# Tuning an antibody Fv against HicB

The starting design is an antibody Fv modelled across the strands, loops and a helix of HicB protein from Cyanophyceae. All structures and effects on binding described here are inferred by computation, not observed in experiments.

HicB sequence, possibly one domain of the protein: MQYKGYEAVIEYDENDRLFFGRVINIEDIIVFDGLSVDELEQAFKTVIEQYLTDCQTLNKNPNQPTYSLSSHER

Starting Fv: VH: QVQLVQSGAEVKKPGASVKVSCKASGYTFGYGYMNWMRQAPGQGLEWMGWITLYSGIIKYADKFQGRVTFTLDTSISTAYMELSRLRSDDTAVYYCARLEMILGTEAYWGQGTLVTVSS VL: DVVMTQSPLSLPVTLGQPASISCRSSQSLLYSDGSNLLHWYLQKPGQSPQLLIYKASKRASGVPDRFSGSGSGTDFTLKISRVEAEDVGVYYCMQDIGASHTFGQGTKLEIK

Predicted starting complex, target first:
């Protein structure tokens, strides 16, 4: 799942019957959830927009995804 | 200047309910999780669950399922935790926190709300 | 739920000496992107907890470099290279690999 250069992985939590999303390849922790694919996609876009807005408001540079085959273990 | 401000201390009898508020300011109240924790006197932190700020989806810790309710009032950027059928071992400091926000800044915790349950 | 086990639970340290705290999880905390979803908090006396280390080894903003974290999978360590008076408090590890979040029991660090 991708939006504005951010990538997320989706997992199903069987205990809670909930789809759980997490943005990958960045240092900041950005998570979201939903009960359907449509909700997950809307949640992903919404949390990214709010994350970017908060970075701007707080005068912080948003984390950018890092993609390195030799150093992704960081 | 992200801030979470909780309601004041409460004294309750066994069998009563308590509702703790957590008002957020300084950031967008619409993404991520609001987590609730408690800490009994002399004890460690115990996670009670979370509610999503975007959609209001709730996860309760198994121990509290059936006794705790999380709610939101987004018009005033406030989260609530209500614990019912109180027992003496529910005496604790209750915290709200944003644990997942690390915008080059710290996770944000409320100041805590002491709830004392005594007969 | 993932069980988090800390040791020691009580840690008296001489001022200026190193300190080490262990945290073990009942399941791997290694996420699919290669990060370990294990975080360390410090609760100073009379205060709310504050984040020290996130994703096992990364220092939060404003945290001195005498604090370091290491480990992967199920076995993690927080180290303080030289303990100062302001480091007194209770240290907690916390995991968020799943929807549930869980804390270790805490390690109380005191100056002896």
């Amino acid at each position: 799942m991708q939006y504005k250069g951010y990538e997320a992985v989706i997992e199903y939590d069987e205990n809670d019957r909930l789809f759980f999303g997490r943005v990958i390849n960045i240092e900041d922790i950005i998570v979201f959830d939903g009960l359907s694919v449509d909700e997950l996609e809307q949640a992903f876009k919404t949390v990214i927009e709010q994350y970017l807005t908060d970075c701007q408001t707080l005068n912080k540079n948003p984390n950018q995804p890092t993609y390195s085959l030799s150093s992704h273990e960081r | 200047q992200v801030q979470l401000v909780q309601s004041g201390a409460e004294v309750k009898k066994p069998g009563a309910s308590v509702k703790v508020s957590c008002k957020a300011s300084g950031y967008t109240f619409g993404y991520g999780y609001m987590n609730w924790m408690r800490q009994a006197p002399g004890q460690g932190l115990e996670w009670m669950g979370w509610i999503t700020l975007y959609s209001g989806i709730i996860k309760y810790a198994d121990k509290f399922q059936g006794r705790v309710t999380f709610t939101l009032d987004t018009s005033i950027s406030t989260a609530y935790m209500e614990l019912s059928r109180l027992r003496s071992d529910d005496t604790a400091v209750y915290y709200c926190a944003r644990l997942e926000m690390i915008l080059g800044t710290e996770a944000y915790w409320g100041q805590g709300t002491l709830v004392t349950v005594s007969s | 739920d993932v069980v988090m086990t800390q040791s020691p639970l009580s840690l008296p340290v001489t001022l200026g000496q190193p300190a080490s705290i262990s945290c073990r999880s009942s399941q791997s905390l290694l996420y699919s992107d290669g990060s370990n979803l294990l975080h360390w908090y410090l609760q100073k006396p009379g205060q709310s907890p504050q984040l020290l280390i996130y994703k096992a080894s990364k220092r939060a903003s404003g945290v001195p470099d005498r604090f370091s974290g290491s480990g992967s999978g199920t076995d993690f360590t927080l180290k303080i290279s030289r303990v100062e008076a302001e480091d007194v408090g209770v240290y907690y590890c916390m995991q968020d690999i799943g929807a549930s979040h869980t804390f270790g029991q805490g390690t109380k660090l005191e100056i002896k």

Numbering runs sequentially along each chain and follows no antibody scheme. VH Thr28, Tyr31, Tyr54 and Leu103 lie along the HicB helix, while VH Tyr33 covers the target's strand residues Phe20 and Val31. VL gathers around HicB Arg22 and the loop that follows it. Salt bridges join VH Lys59 to HicB Asp16 and VL Lys58 to HicB Glu27.

Each trial is built on and compared with the best design so far, called the reference.

## The rim and the strand face

Trial 1, VH G30N, is expected to leave affinity about the same. Asparagine rests against HicB Gln50, which glycine only grazed, but the added contact with this polar helix residue seems worth little.

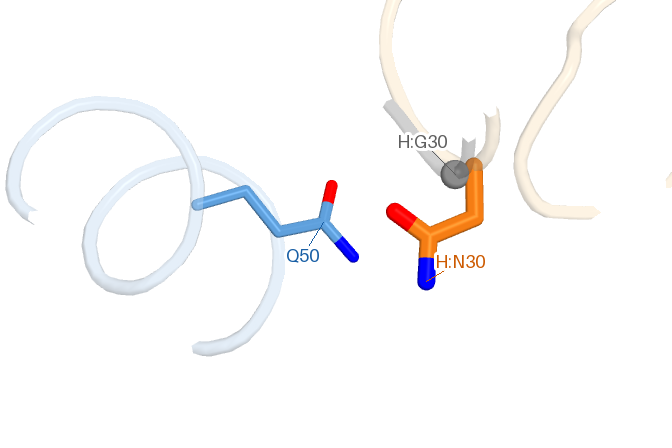
VH G30N beside HicB Gln50, with the old side chain in gray, the new one in orange and target residues in blue. The close-ups each come from a single predicted structure, whose polar contacts are dashed; the text counts only contacts that most of the models share.

In trial 2, VH M101N brings no appreciable change in predicted affinity. Methionine scarcely reaches HicB Ile29, whereas asparagine packs against it and makes a backbone-to-backbone hydrogen bond. Other hydrogen bonds appear, but VH Tyr31 and Tyr33 lose packing on HicB Asp54 and Phe20, respectively, which may offset the gains.

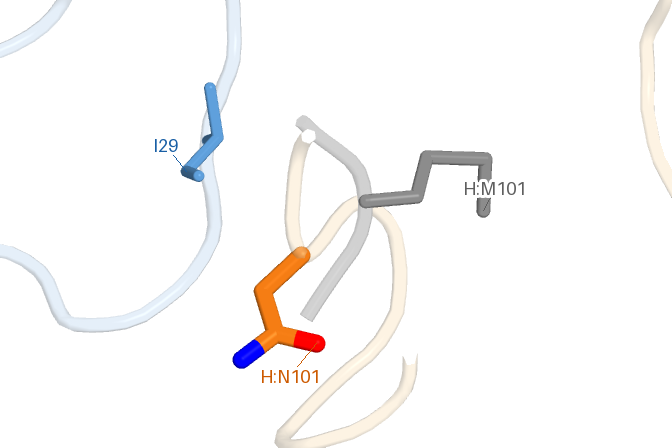
VH M101N near HicB Ile29, with the old binder laid onto the new pose.

VL S32Q, in trial 3, is also predicted to be neutral. Serine brushes HicB Val9, and the longer glutamine reaches Glu11 as well without settling against either.

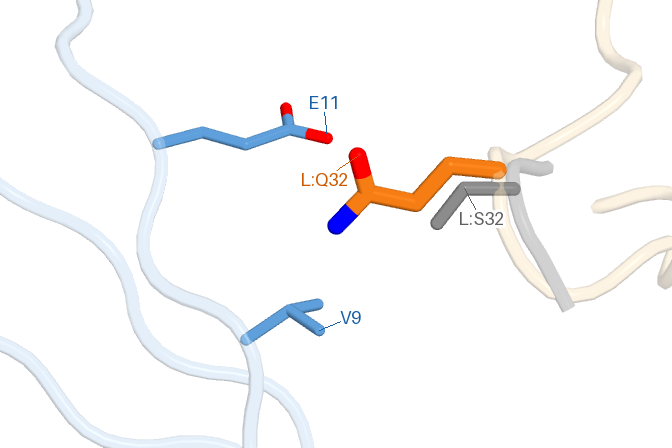
VL S32Q near HicB Val9 and Glu11.

Trial 4 combines VH Y33L/M101N, and expected affinity holds steady. Leucine covers HicB Phe20 and Val31 as tyrosine did, suggesting that this hydrophobic patch does not require an aromatic partner. VH Asn101 again pairs its backbone with that of HicB Ile29.

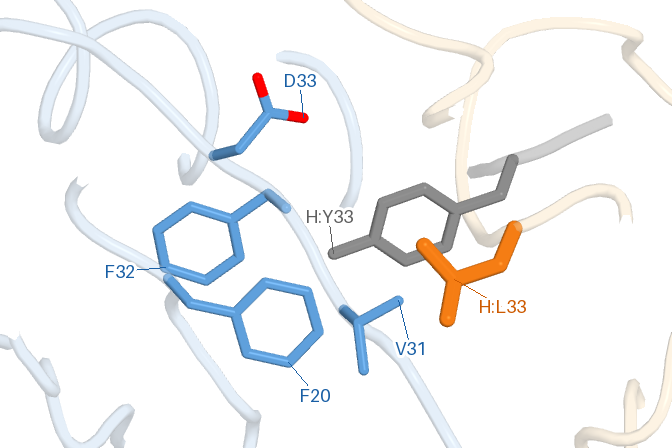
VH Y33L with HicB Phe20, Val31, Phe32 and Asp33.

With VH Y54W in trial 5, affinity is expected to stay level. Both rings lie on HicB Ala43 and Thr46, so the larger tryptophan finds no new partner on the helix.

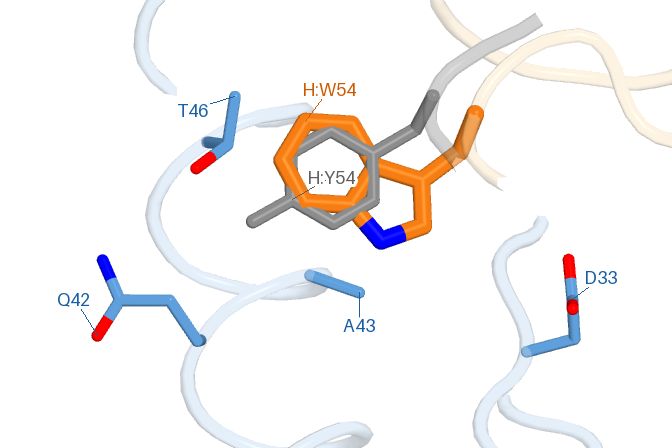
VH Y54W with HicB Asp33, Gln42, Ala43 and Thr46.

Trial 6, VL S32P, makes little difference to predicted affinity. The faint contact with HicB Val9 disappears, while neighbouring VL residues gain contacts with the target's Ile24 and Asn25. Since serine, glutamine and proline fare alike, this side chain probably contributes little.

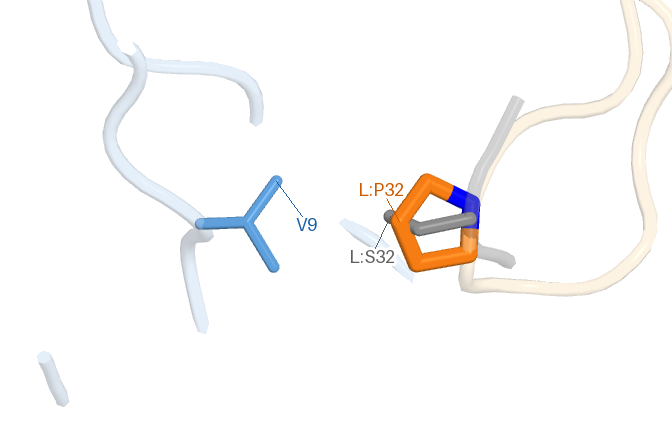
VL S32P near HicB Val9.

Trial 7, VH W50V/VL K58H, is expected to preserve affinity. Valine gives up the tryptophan's marginal contact with HicB Leu18, and histidine loses the lysine's salt bridge to HicB Glu27. That bridge may be dispensable, or hydrogen bonds gained elsewhere may compensate. The starting design remains the reference.

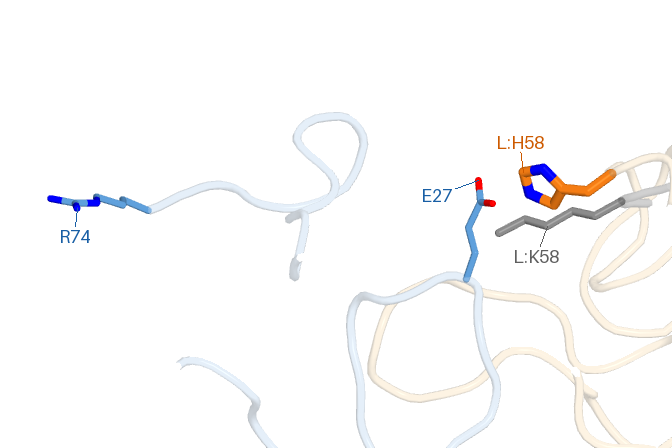
VL K58H with HicB Glu27 and Arg74.

## CDR-H3 and CDR-H1

In trial 8, VH T105G is expected to enhance affinity, and the variant becomes the reference. Threonine has no stable target contact, and glycine only skims HicB Asp28, so contacts do not explain the gain. Glycine permits backbone angles that threonine resists, which may help CDR-H3 fit the target loop.

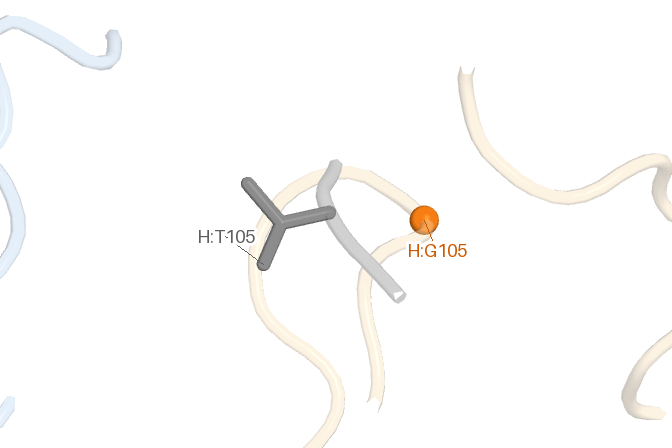
VH T105G, with the old binder laid onto the new pose and no HicB residue close enough to draw.

VH T28S, in trial 9, leaves predicted affinity essentially unchanged. Serine keeps the packing on HicB Gln50 and the backbone and side-chain hydrogen bonds to HicB Asp54. Both residues offer a hydroxyl, and threonine's extra methyl appears unnecessary.

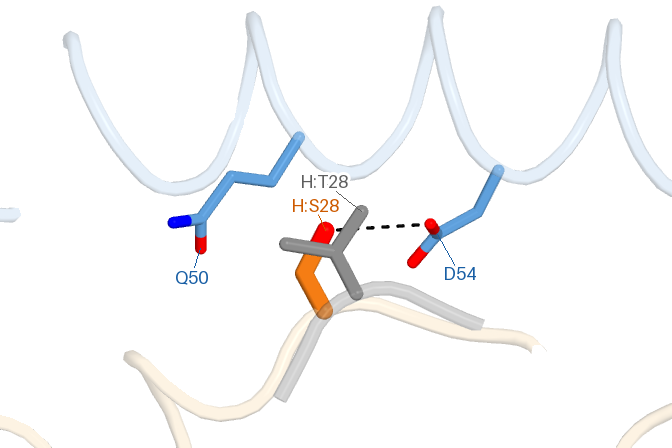
VH T28S with HicB Gln50 and Asp54.

Trial 10 introduces VH Y33P, which is expected to enhance affinity and is carried forward. Proline only grazes HicB Phe20 and Val31, where tyrosine packed. The VH Ser55 backbone gains a hydrogen bond to HicB Asp33, and VH Tyr31 replaces VH Tyr54 on HicB Thr46 while losing its hydrogen bond to HicB Asp54. Because the leucine-containing pair in trial 4 was neutral, proline's restraint of the backbone is a likelier explanation than removal of the aromatic ring alone.

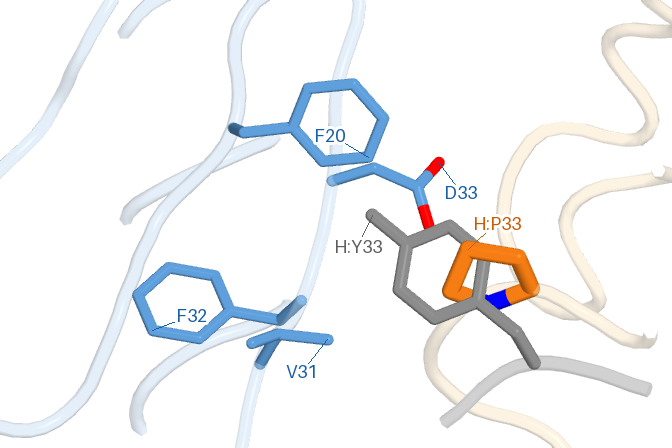
VH Y33P with HicB Phe20, Val31, Phe32 and Asp33.

For trial 11, VH E100L, no real shift in affinity is expected. Glutamate packs against HicB Val31, and leucine against both Ile29 and Val31. Glutamate may therefore serve through its carbon stem more than its charge. It stays in the reference.

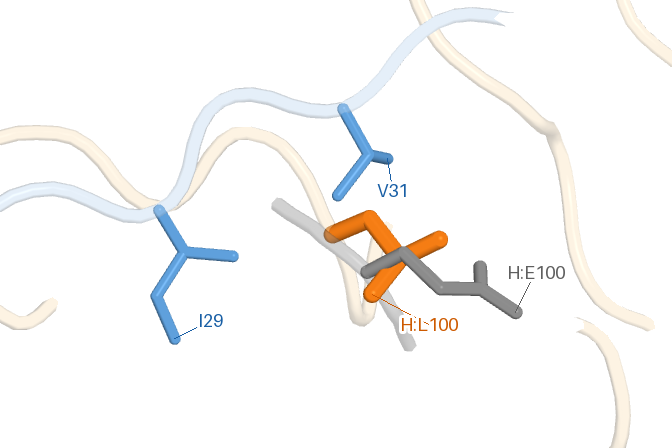
VH E100L with HicB Ile29 and Val31.

Trial 12 returns to VH M101N, which is now expected to enhance affinity and joins the reference. Where methionine brushed HicB Ile29, asparagine makes the backbone pairing seen earlier, but also packs against HicB Ile30 and hydrogen-bonds to the backbone of Val31. The same substitution was neutral in trial 2, so VH Gly105, Pro33 or both probably help position the amide. A substitution's value can depend on its background.

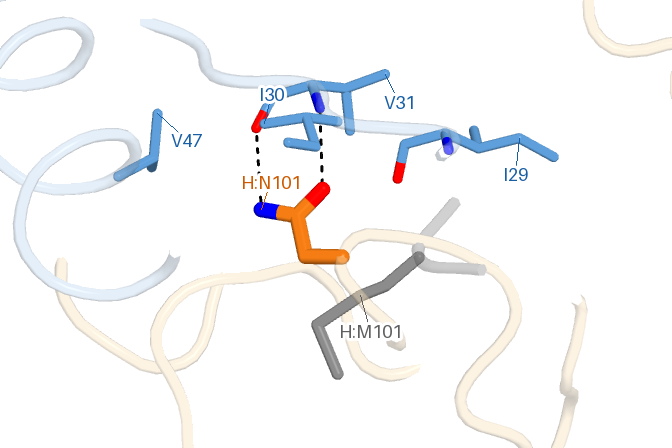
VH M101N with HicB Ile29, Ile30, Val31 and Val47.

## The VL loops and the VH flank

In trial 13, VL D33V/I97D is expected to reduce affinity sharply. Valine keeps the aspartate's packing on HicB Ile24 but cannot hydrogen-bond to the backbone of Asn25. VL Ile97 lightly touched HicB Glu11 and Arg22, whereas its replacement holds no lasting contact. The lost bond or a new negative charge near Glu11 could be costly, but the trial cannot separate the substitutions, and neither is kept.

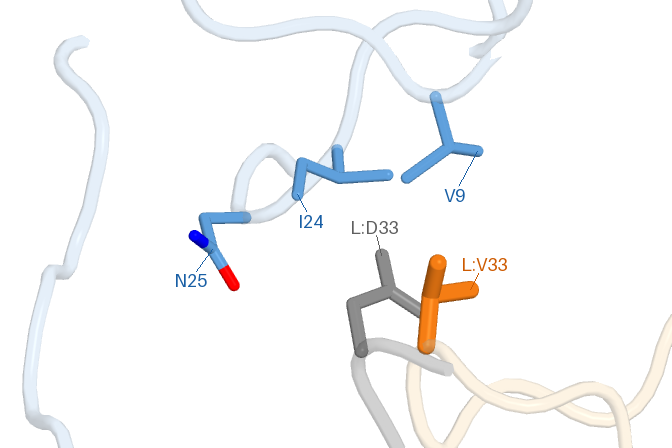
VL D33V with HicB Val9, Ile24 and Asn25.

VH Y31P/T52V, in trial 14, is expected to enhance affinity, and both substitutions enter the reference. Proline retains the tyrosine's contact with HicB Gln50 and adds Thr46. Valine stays against HicB Asp33 without the threonine's hydrogen bond. A stiffer CDR-H1 that fits the helix better might explain the gain, although neither change is tested alone.

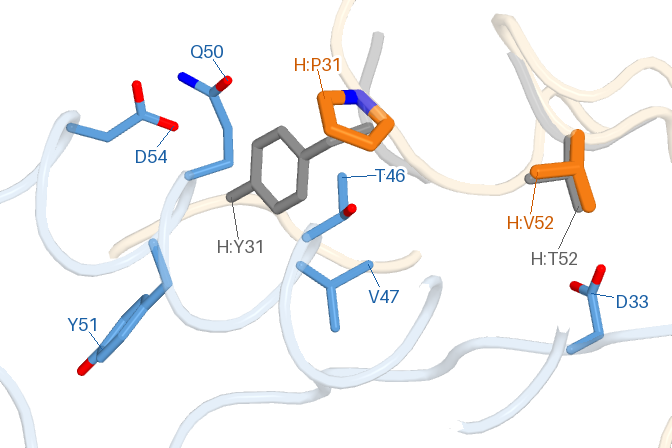
VH Y31P/T52V with HicB Asp33, Thr46, Val47, Gln50, Tyr51 and Asp54.

## Around HicB Val31 and Asp16

Trial 15, VH N101Q, is expected to reduce affinity. Glutamine reproduces the asparagine's interactions with HicB Ile29, Ile30 and Val31, and VH Ile102 even gains contact with Ile29, so the contacts leave the decline unexplained. The extra methylene may add strain or make the amide costlier to hold in place.

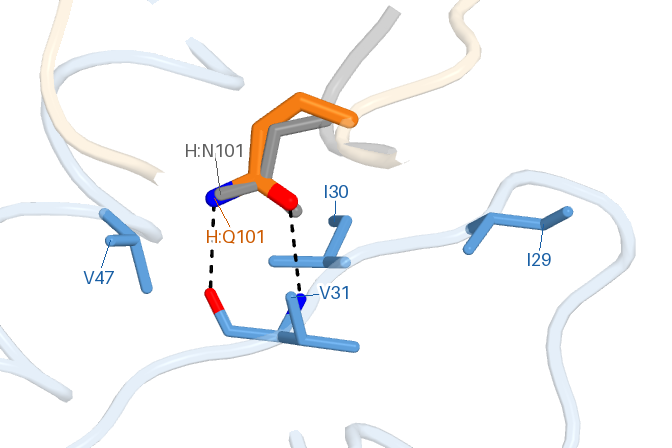
VH N101Q with HicB Ile29, Ile30, Val31 and Val47.

Trial 16 pairs VH P33N/N101S and is expected to reduce affinity greatly. In the reference, these residues together engage HicB Ile29 through Val31. The variant cannot be placed reliably on the target, so its contacts are unknown. Losing proline's rigidity, asparagine's reach or both could be responsible.

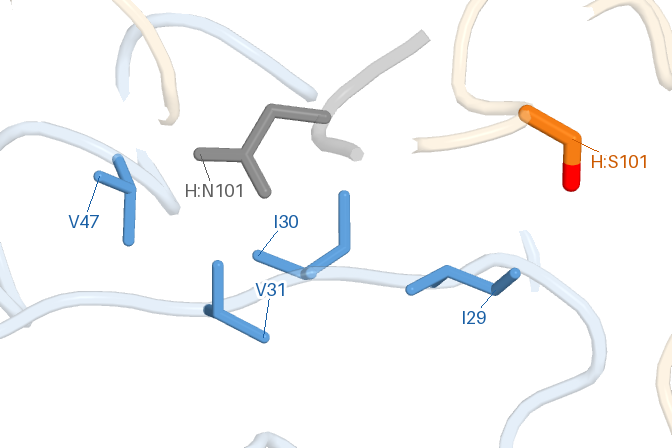
VH N101S with HicB Ile29, Ile30, Val31 and Val47, the variant laid onto the earlier design's pose.

VH E100N, in trial 17, is likewise expected to reduce affinity by a large margin. Glutamate now lies against HicB Ile29 and Val31, but asparagine keeps only Val31, and VH Leu103 loses its packing on HicB Cys55. Leucine was tolerated in an earlier background, so lost charge alone is an unlikely cause. A short polar side chain may offer too little carbon surface for this hydrophobic spot.

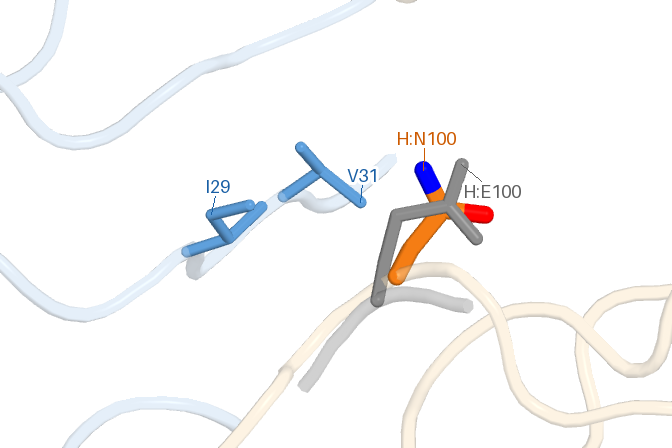
VH E100N with HicB Ile29 and Val31.

In trial 18, VH K59Q is expected to reduce affinity. Lysine forms salt bridges with HicB Asp13 and Asp16, while neutral glutamine rests on HicB Leu18 instead. That packing apparently cannot replace a positive charge facing an acidic patch.

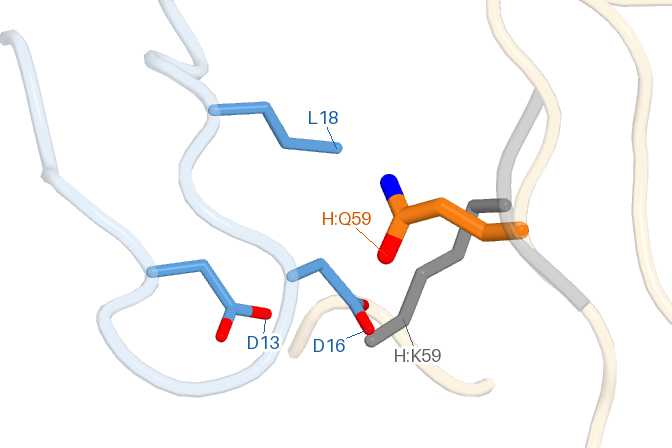
VH K59Q with HicB Asp13, Asp16 and Leu18.

## The interface as a whole

The best design is the reference from trial 14, carrying VH Y31P/Y33P/T52V/M101N/T105G with VL unchanged. Together, these substitutions are expected to enhance affinity greatly over the start, and the interface is modelled with confidence.

Best design: VH: QVQLVQSGAEVKKPGASVKVSCKASGYTFGPGPMNWMRQAPGQGLEWMGWIVLYSGIIKYADKFQGRVTFTLDTSISTAYMELSRLRSDDTAVYYCARLENILGGEAYWGQGTLVTVSS VL: DVVMTQSPLSLPVTLGQPASISCRSSQSLLYSDGSNLLHWYLQKPGQSPQLLIYKASKRASGVPDRFSGSGSGTDFTLKISRVEAEDVGVYYCMQDIGASHTFGQGTKLEIK

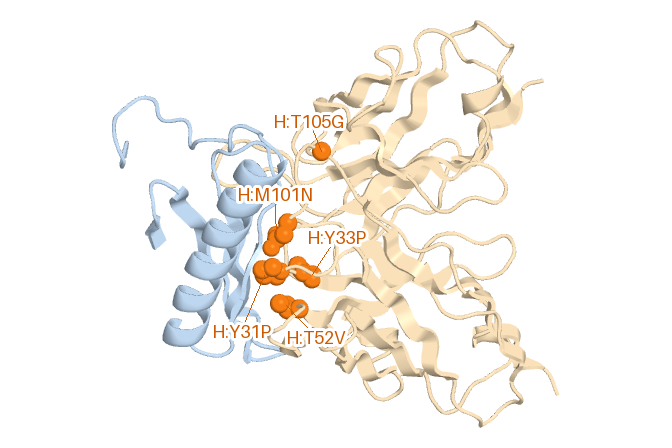
The whole final complex, with HicB in pale blue, the Fv in pale orange and side chains that differ from the start as orange spheres.

The predictions favor a CDR-H3 fitted closely to HicB Asp28 through Val31. That means glutamate or leucine at VH 100 to cover hydrophobic side chains, asparagine at VH 101 to bond with the target backbone, and glycine at VH 105. VH Leu103 packs against the helix, though it is never varied. Proline is favored at VH 33, as is VH Pro31 together with Val52, and VH 59 does better with a positive charge facing HicB Asp13 and Asp16. VL Tyr31, Asp33, Lys55 and Asp96 supply polar contacts around HicB Arg22 and the adjoining loop.

The predictions argue against lengthening VH Asn101, placing asparagine at VH 100 or neutralizing VH Lys59, and against the pairs VH P33N/N101S and VL D33V/I97D. Extra bulk at VH 30, VH 54 or VL 32 brings no expected benefit.